The target was a DUF294 domain-containing protein from Gammaproteobacteria.

Target sequence: MVYDLFDFETLYGDDSLTVALRSHLFEELRRKPRLLRLMVEDDATGGPALGLFNRLVPASDGERKGKIDLKRNGTRILADTARIYALSEGISATNTGDRLSALVHQGRLDNAFVESILAAYDELLDLTLAHQLRQASQGQALDKLIDPEELTPLEGESLRMAMRVIKRLQGRIQGEFGTIML

Starting minibinder sequence: MTREELIEKLLENLYSEQEDTIVSKKSIEQLMDFVEKNGNEKLIEKGKKMLEKMAKKRKKFIFR

Computed backbone of the complex, before any changes:
Amino acid sequence: MVYDLFDFETLYGDDSLTVALRSHLFEELRRKPRLLRLMVEDDATGGPALGLFNRLVPASDGERKGKIDLKRNGTRILADTARIYALSEGISATNTGDRLSALVHQGRLDNAFVESILAAYDELLDLTLAHQLRQASQGQALDKLIDPEELTPLEGESLRMAMRVIKRLQGRIQGEFGTIML
Amino acid sequence: MTREELIEKLLENLYSEQEDTIVSKKSIEQLMDFVEKNGNEKLIEKGKKMLEKMAKKRKKFIFR
Repeated sequence: MVYDLFDFETLYGDDSLTVALRSHLFEELRRKPRLLRLMVEDDATGGPALGLFNRLVPASDGERKGKIDLKRNGTRILADTARIYALSEGISATNTGDRLSALVHQGRLDNAFVESILAAYDELLDLTLAHQLRQASQGQALDKLIDPEELTPLEGESLRMAMRVIKRLQGRIQGEFGTIML
Repeated sequence: MTREELIEKLLENLYSEQEDTIVSKKSIEQLMDFVEKNGNEKLIEKGKKMLEKMAKKRKKFIFR
């Protein structure tokens, strides 16, 4: 409880290491333009949980079989993509929202697109909270793994729309920064 | 795990992610409605303090 809060402050208390790593990363990006392409390629190894005709597709195997991971397939992709854009523009902000706001102010991303990205991010967080509230009411352990068959029709449509925005964002960054076309 | 323990974990999880999260007013209202109906005075106060900190972060996003 109190110790949990101090543990998070201890992690943030490594800010000097985080600043040094960030400065090193900016310098490496200046020296090695291909590094940005590699980050985009790494981001592309994950993806939104969309299949044919933009239908939701849960994990096909493994521990997450039958589930959609709102972090792995959602919010992490948004945060990582915003980070890559911010790094490419030398933006030192670390919060996803601050990064996107700075990108709009620089004209790197248009405001309407960023509004859709923020709405998708908000919807993923809303779905996560709704899921965890249902888990808490049932005495279950909290996670971010949803069964798409348990979503209301409205929740399902909201999730699908958010995943389409993620797909569009990933496609844009890949087109701009060098997914290598063979 | 008791309902109070789950509520406390729910609050801690949301708080721990606030650095990279944008939390909607709707989600905050749903959370606090749940906490007020199912929690105790300590958890309600913890939730209110969390909302105050998150409201400060929310002011940075003038797009909405």

All structures were computed, and every effect on binding was inferred from those models rather than measured.

## Design 1: L10Y and S16W

By the predictions, L10Y with S16W was a large loss for binding. In the parent, here the starting binder, L10 of the first helix lay against target Q132, L133 and L142, while S16 had no lasting contact. With both swaps, the binder could no longer be placed reliably on the target. Tyrosine may have crowded a site suited to leucine, or tryptophan may have disturbed the helix, but their effects could not be separated. Neither was kept.

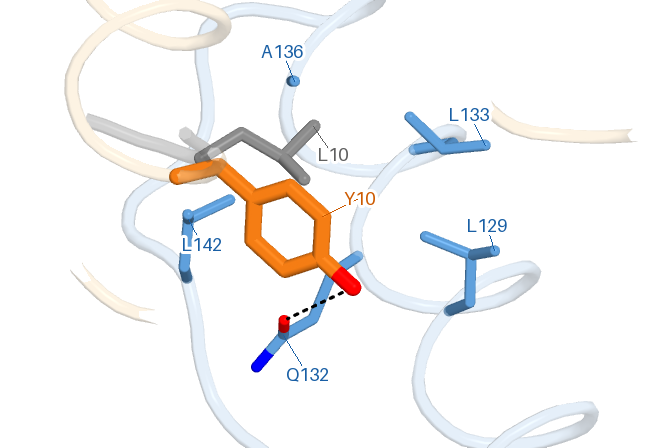
L10Y is shown with target L129, Q132, L133, A136 and L142, with the old side chain gray, the new one orange and target residues blue. These views use one predicted model apiece and draw its polar contacts as dashes; the description keeps to bonds found in a majority of the models.

## Design 2: E19R

With E19R present, the binder's predicted hold on the target tightened. E19, in the first helix, had made a backbone hydrogen bond to target N95, a residue that R19 only grazed. Binder D20 gained a hydrogen bond to target T96, while binder T21 lost contact with target L125. The arginine's own contacts did not explain the gain, although removing a negative charge may have suited a target surface rich in aspartates. This design became the parent.

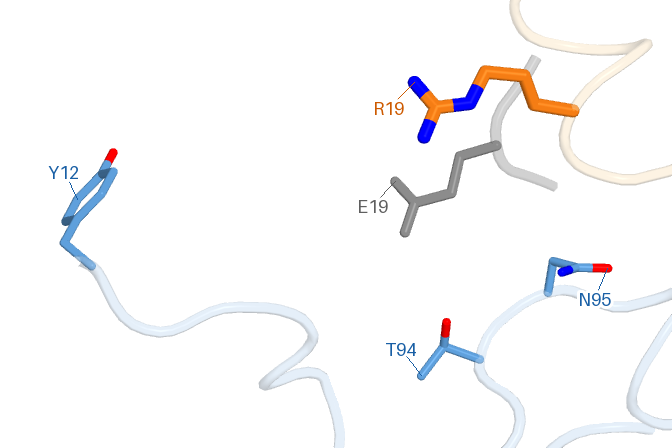
E19R is shown with target Y12, T94 and N95.

## Design 3: K60H and F63M

K60H with F63M retained about the parent's predicted affinity. Position 60, in the third helix, had no stable contact as either lysine or histidine. F63, in the binder's tail, had rested on target S101, V114 and L118, and methionine did not maintain those contacts. Their loss carried no evident cost, suggesting that this part of the tail contributed little at this stage. The parent was unchanged.

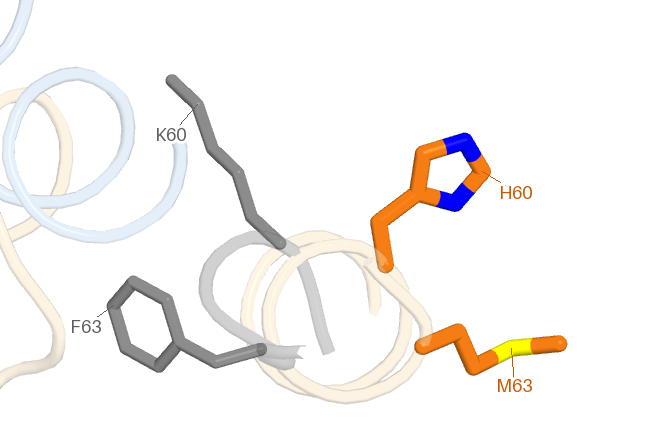
F63M and K60H are shown with the old binder laid onto the new pose and no target residue near enough to draw.

## Design 4: T21F

T21F was predicted to be favorable for binding. In the loop after the binder's first helix, threonine had touched only target Y121, whereas phenylalanine reached T96, G97, L118 and Y121. The ring probably filled nonpolar space that the small threonine had left open, helped by the absence of a side chain on G97. Binder S24 also came against target D122. The gain came even though binder D20 lost hydrogen bonds to the backbone of target T96 and G97. T21F was carried forward.

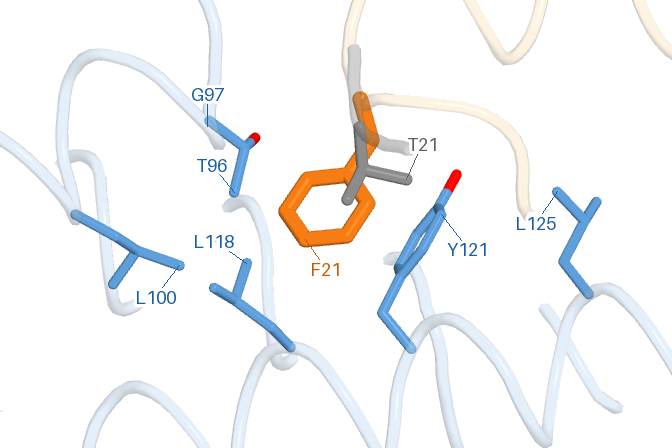
T21F is shown with target T96, G97, L100, L118, Y121 and L125.

## Design 5: V23Y

The binder carrying V23Y underperformed the parent in predicted binding. V23, in the same loop, had no persistent contact, and tyrosine reached target L125 and L129. Other contacts shifted as well. Binder F34 met target S137, and binder S24 gained a backbone hydrogen bond to target D126 but left D122. Binder L10 lost target L133, and binder D20 traded its backbone hydrogen bond with target T96 for a simple contact. Accommodating the ring may have displaced the binder enough to outweigh the added surface. The swap was dropped.

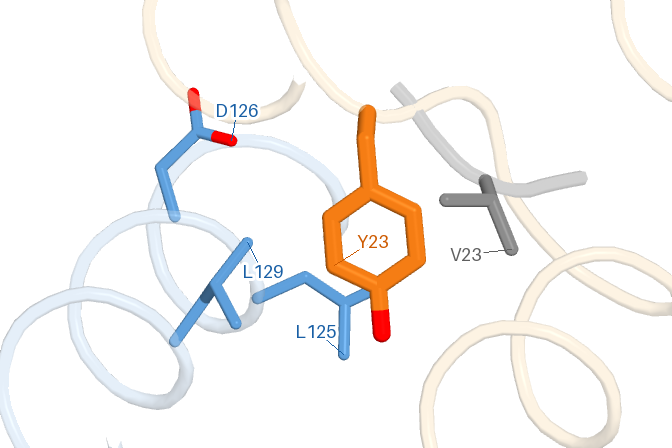
V23Y is shown with target L125, D126 and L129.

## Design 6: R19A and F61Y

After R19A and F61Y, the binder showed a loss in predicted affinity relative to the parent. Alanine at position 19 only brushed target N95, as arginine had. In the tail, F61 had lain against target G97 and L118, whereas Y61 met D98 and formed a hydrogen bond with it. Exchanging nonpolar contact for a bond that competes with water may have been a poor trade, but the alanine could also have contributed. Neither swap was kept.

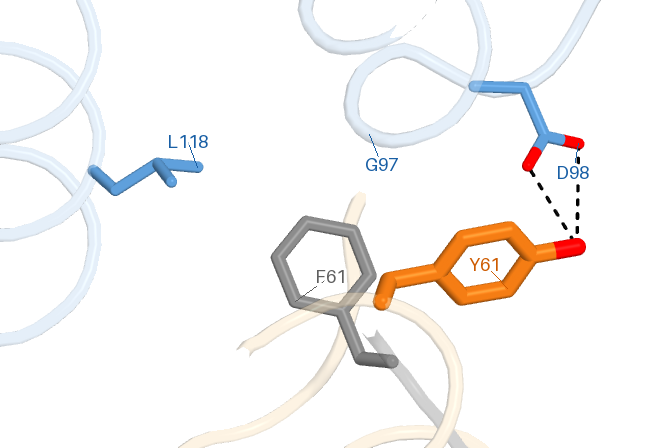
F61Y is shown with target G97, D98 and L118.

## Design 7: R19Y

In the models, R19Y made little difference to binding. Tyrosine, like arginine, made only glancing contact with target N95. A positive charge therefore seemed unnecessary here, consistent with the earlier gain having come from the removal of glutamate. The parent kept R19.

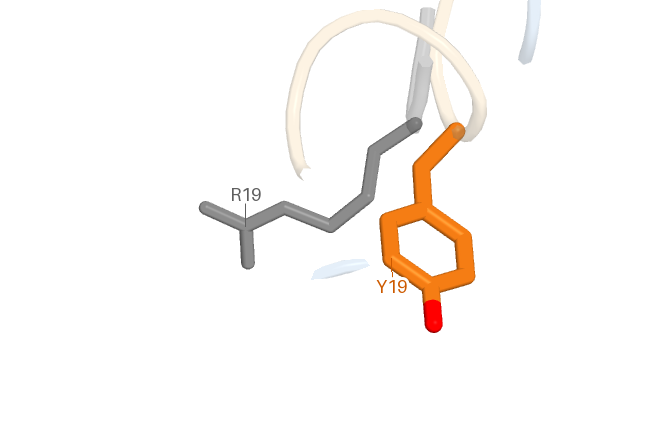
R19Y is shown with no target residue near enough to draw.

## Design 8: Q30M

With Q30M in place, the modelled grip on the target strengthened. Q30, in the binder's second helix, had only skimmed target D126, L129 and L133. Methionine settled against D126 and L129, and binder S27 gained a backbone hydrogen bond to D126. A flexible, nonpolar side chain of similar length probably covered the leucine better than a polar amide could. This design became the parent.

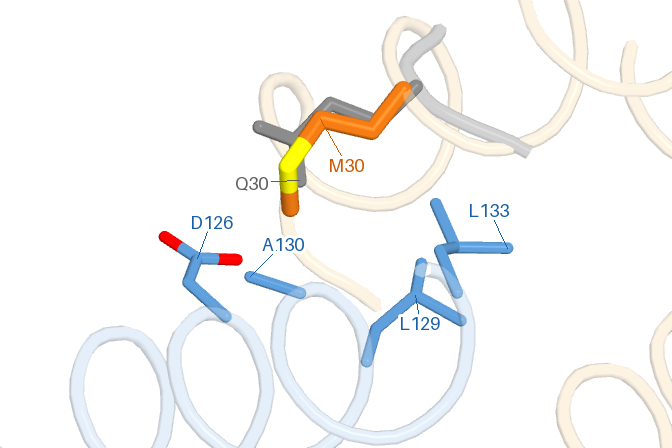
Q30M is shown with target D126, L129, A130 and L133.

## Design 9: K9E

K9E left predicted affinity near that of the parent. The lysine, in the first helix, had no consistent contact in the parent's model, while glutamate leaned on target L142. Binder F63 gained contact with target N111, but binder E17 lost a hydrogen bond to target Y121, and binder S27 lost its backbone bond to target D126. These changes may have offset one another, and the charge at position 9 appeared to matter little. The swap was not adopted.

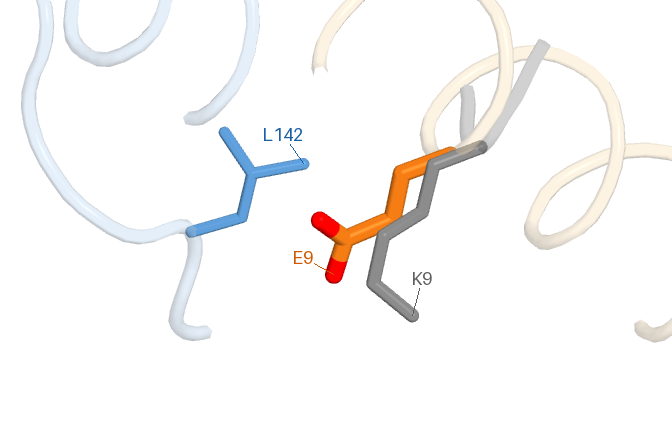
K9E is shown with target L142.

## Design 10: L31E and R58M

L31E with R58M was predicted to be strongly unfavorable for binding. L31, in the second helix, had lightly touched target L129 and L133, and R58, in the third, had formed a salt bridge with target D122. The altered binder had no dependable modelled position on the target. One swap put a charge beside leucines, possibly also disturbing the binder's own fold, and the other took away an aspartate's partner. Either or both could have been responsible, and both were discarded.

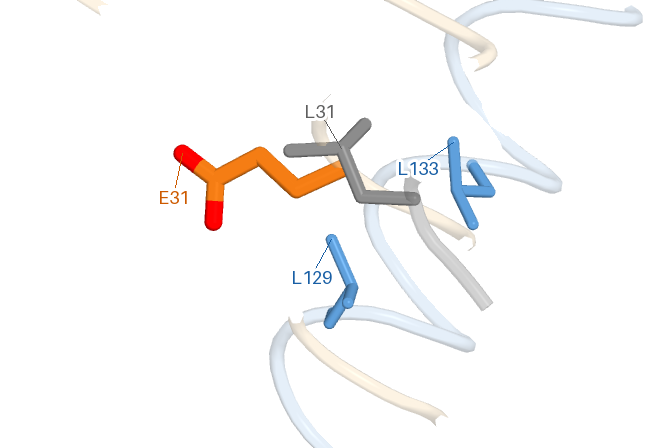
L31E is shown with target L129 and L133.

## Design 11: L6Y and S24P

The binder carrying L6Y and S24P outperformed the parent in predicted binding. L6, in the first helix, had contacted target A136 and L142. Tyrosine kept those contacts, extended to the target's loop at G139 and Q140, and hydrogen-bonded to the backbone of both. Its ring thus offered nonpolar surface while its hydroxyl could reach polar backbone groups.

In the binder's loop, S24 had touched target D122 and hydrogen-bonded to D126. Proline gave up that bond but fitted against D122, L125 and D126, and may have stiffened the loop. Binder D20 also regained a hydrogen bond to the backbone of target T96, while binder F63 met target N111 and binder R64 formed a salt bridge with target E115. Neither swap could be credited alone, and both were carried forward.

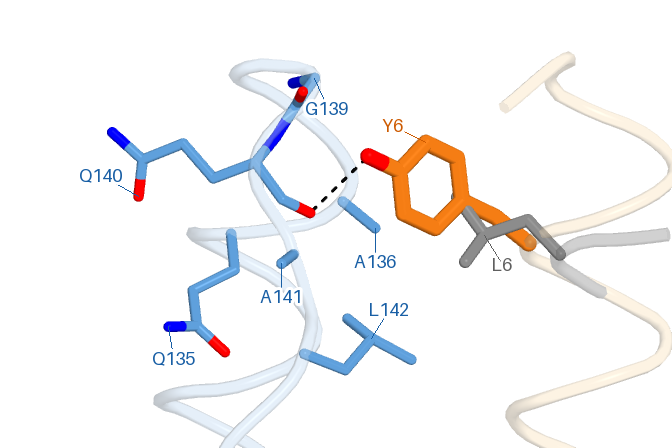
L6Y is shown with target Q135, A136, G139, Q140, A141 and L142.

## Design 12: R3M

After R3M, predicted affinity remained on a par with the parent's. Near the start of the first helix, arginine had no sustained contact, and methionine only just reached target A136. The position was probably too peripheral for a nonpolar side chain to bury useful surface. The parent stood.

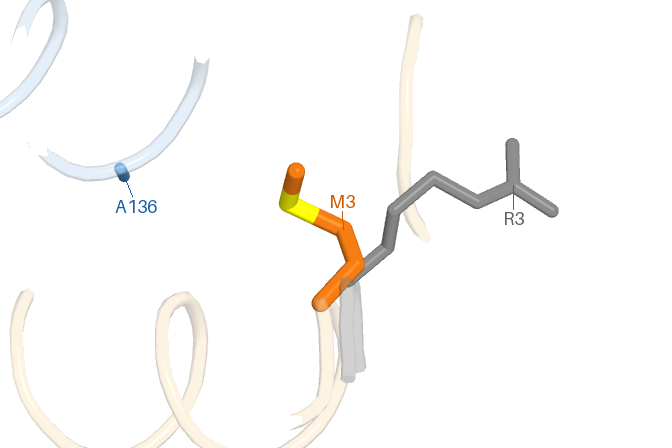
R3M is shown with target A136.

## Design 13: D20T and R64Q

By the predictions, D20T with R64Q had little effect on binding. Binder D20 had formed a hydrogen-bond network with target T96, G97 and Y121, of which threonine retained only backbone-mediated bonds to T96. At the binder's end, glutamine lost the salt bridge from R64 to target E115, and neighboring F63 left target V104, N111 and V114. Binder Q18 gained a backbone hydrogen bond to target N95. The contacts did not readily explain why so much loss was tolerated. Neither swap was adopted.

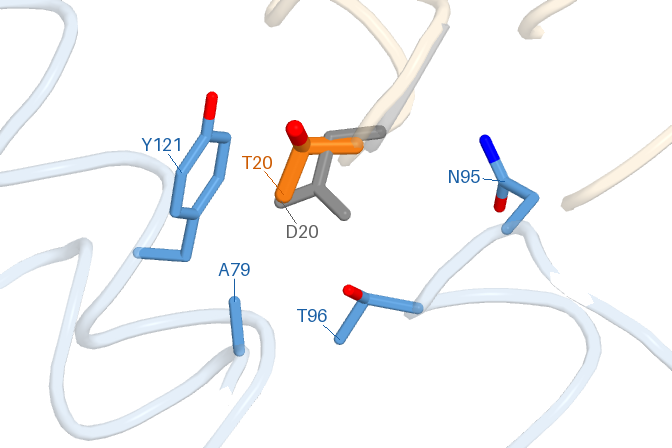
D20T is shown with target A79, N95, T96 and Y121.

## Design 14: M50K

With M50K present, the binder's predicted hold stayed about the same. Neither residue at this third-helix position engaged the target steadily. Binder Y6 lost its close contact with target Q140, and the salt bridge from binder R64 to target E115 disappeared, both without evident cost. The parent kept M50.

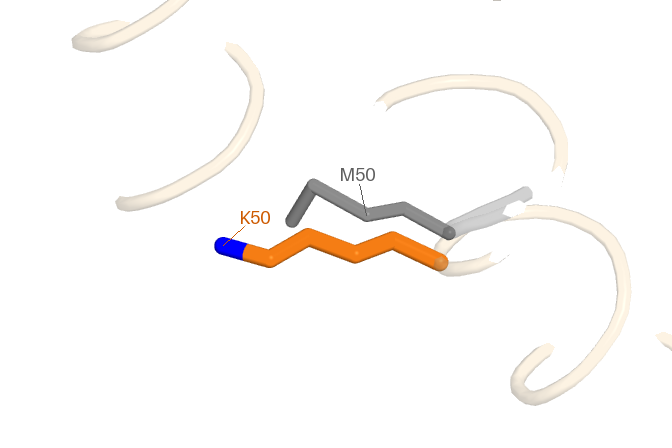
M50K is shown with no target residue near enough to draw.

## Design 15: K57R

K57R roughly preserved the parent's predicted affinity. Lysine, in the third helix, had no regular partner, whereas arginine formed a salt bridge with target D98. Binder Q18 and F21 gained backbone hydrogen bonds to target N95, and binder D20 rearranged its bonding to target T96. The new ion pair may have gained little over each charge's interaction with water. The swap was not kept.

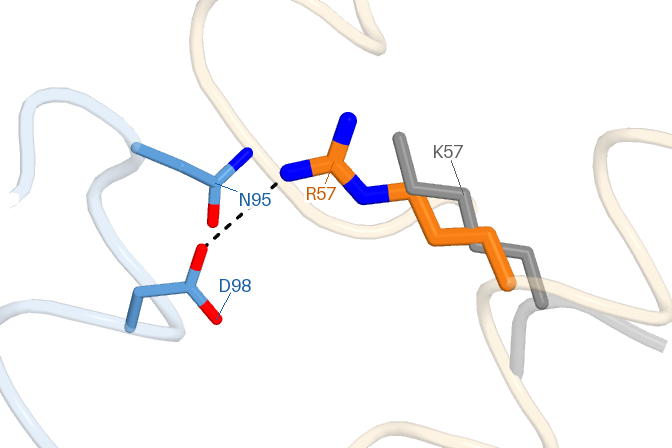
K57R is shown with target N95 and D98.

## The resulting binder

Design 11 was the best overall, combining L6Y, E19R, T21F, S24P and Q30M. Its interface was modelled with confidence, and its predicted binding was far better than that of the starting binder.

Final sequence: MTREEYIEKLLENLYSEQRDFIVPKKSIEMLMDFVEKNGNEKLIEKGKKMLEKMAKKRKKFIFR

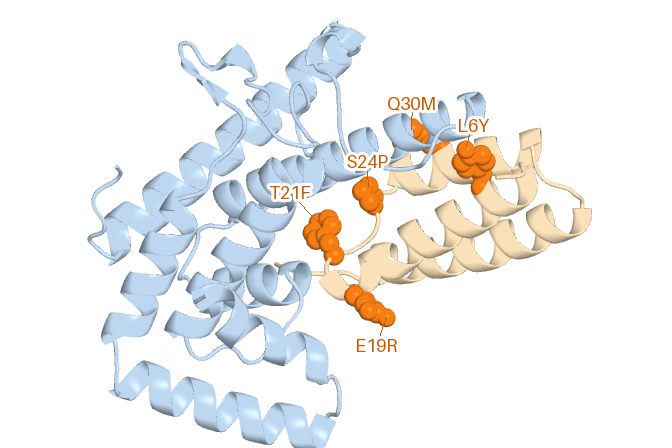
The whole final complex is shown with the target pale blue, the binder pale orange and side chains that differ from the start as orange spheres.

## What the target wanted

The predictions favored nonpolar coverage along the target helix running from L118 to A136. The clearest cases were an aromatic ring at binder position 21, against target G97, L118 and Y121, and methionine at position 30, against D126 and L129. Tyrosine at position 6 and proline at position 24 were favored as a pair, the first bonding to the backbone of target G139 and Q140 and the second fitting against D122, L125 and D126. At binder position 19, arginine or tyrosine was preferable to glutamate.

Binder S27 and R58 supplied polar partners for target D126 and D122, and binder L10 and F34 covered target L142 and L133, although none was tested alone. Binder positions 3, 9, 50 and 57 tolerated the swaps tried, and the contacts of D20, F63 and R64 appeared less essential than their extent suggested.

The predictions argued against tyrosine at binder position 23, against R19A with F61Y, and most strongly against L10Y with S16W and L31E with R58M. Added bulk was favored where it appeared to fill available space, while an extra salt bridge or hydrogen bond at target D98 came with no predicted gain.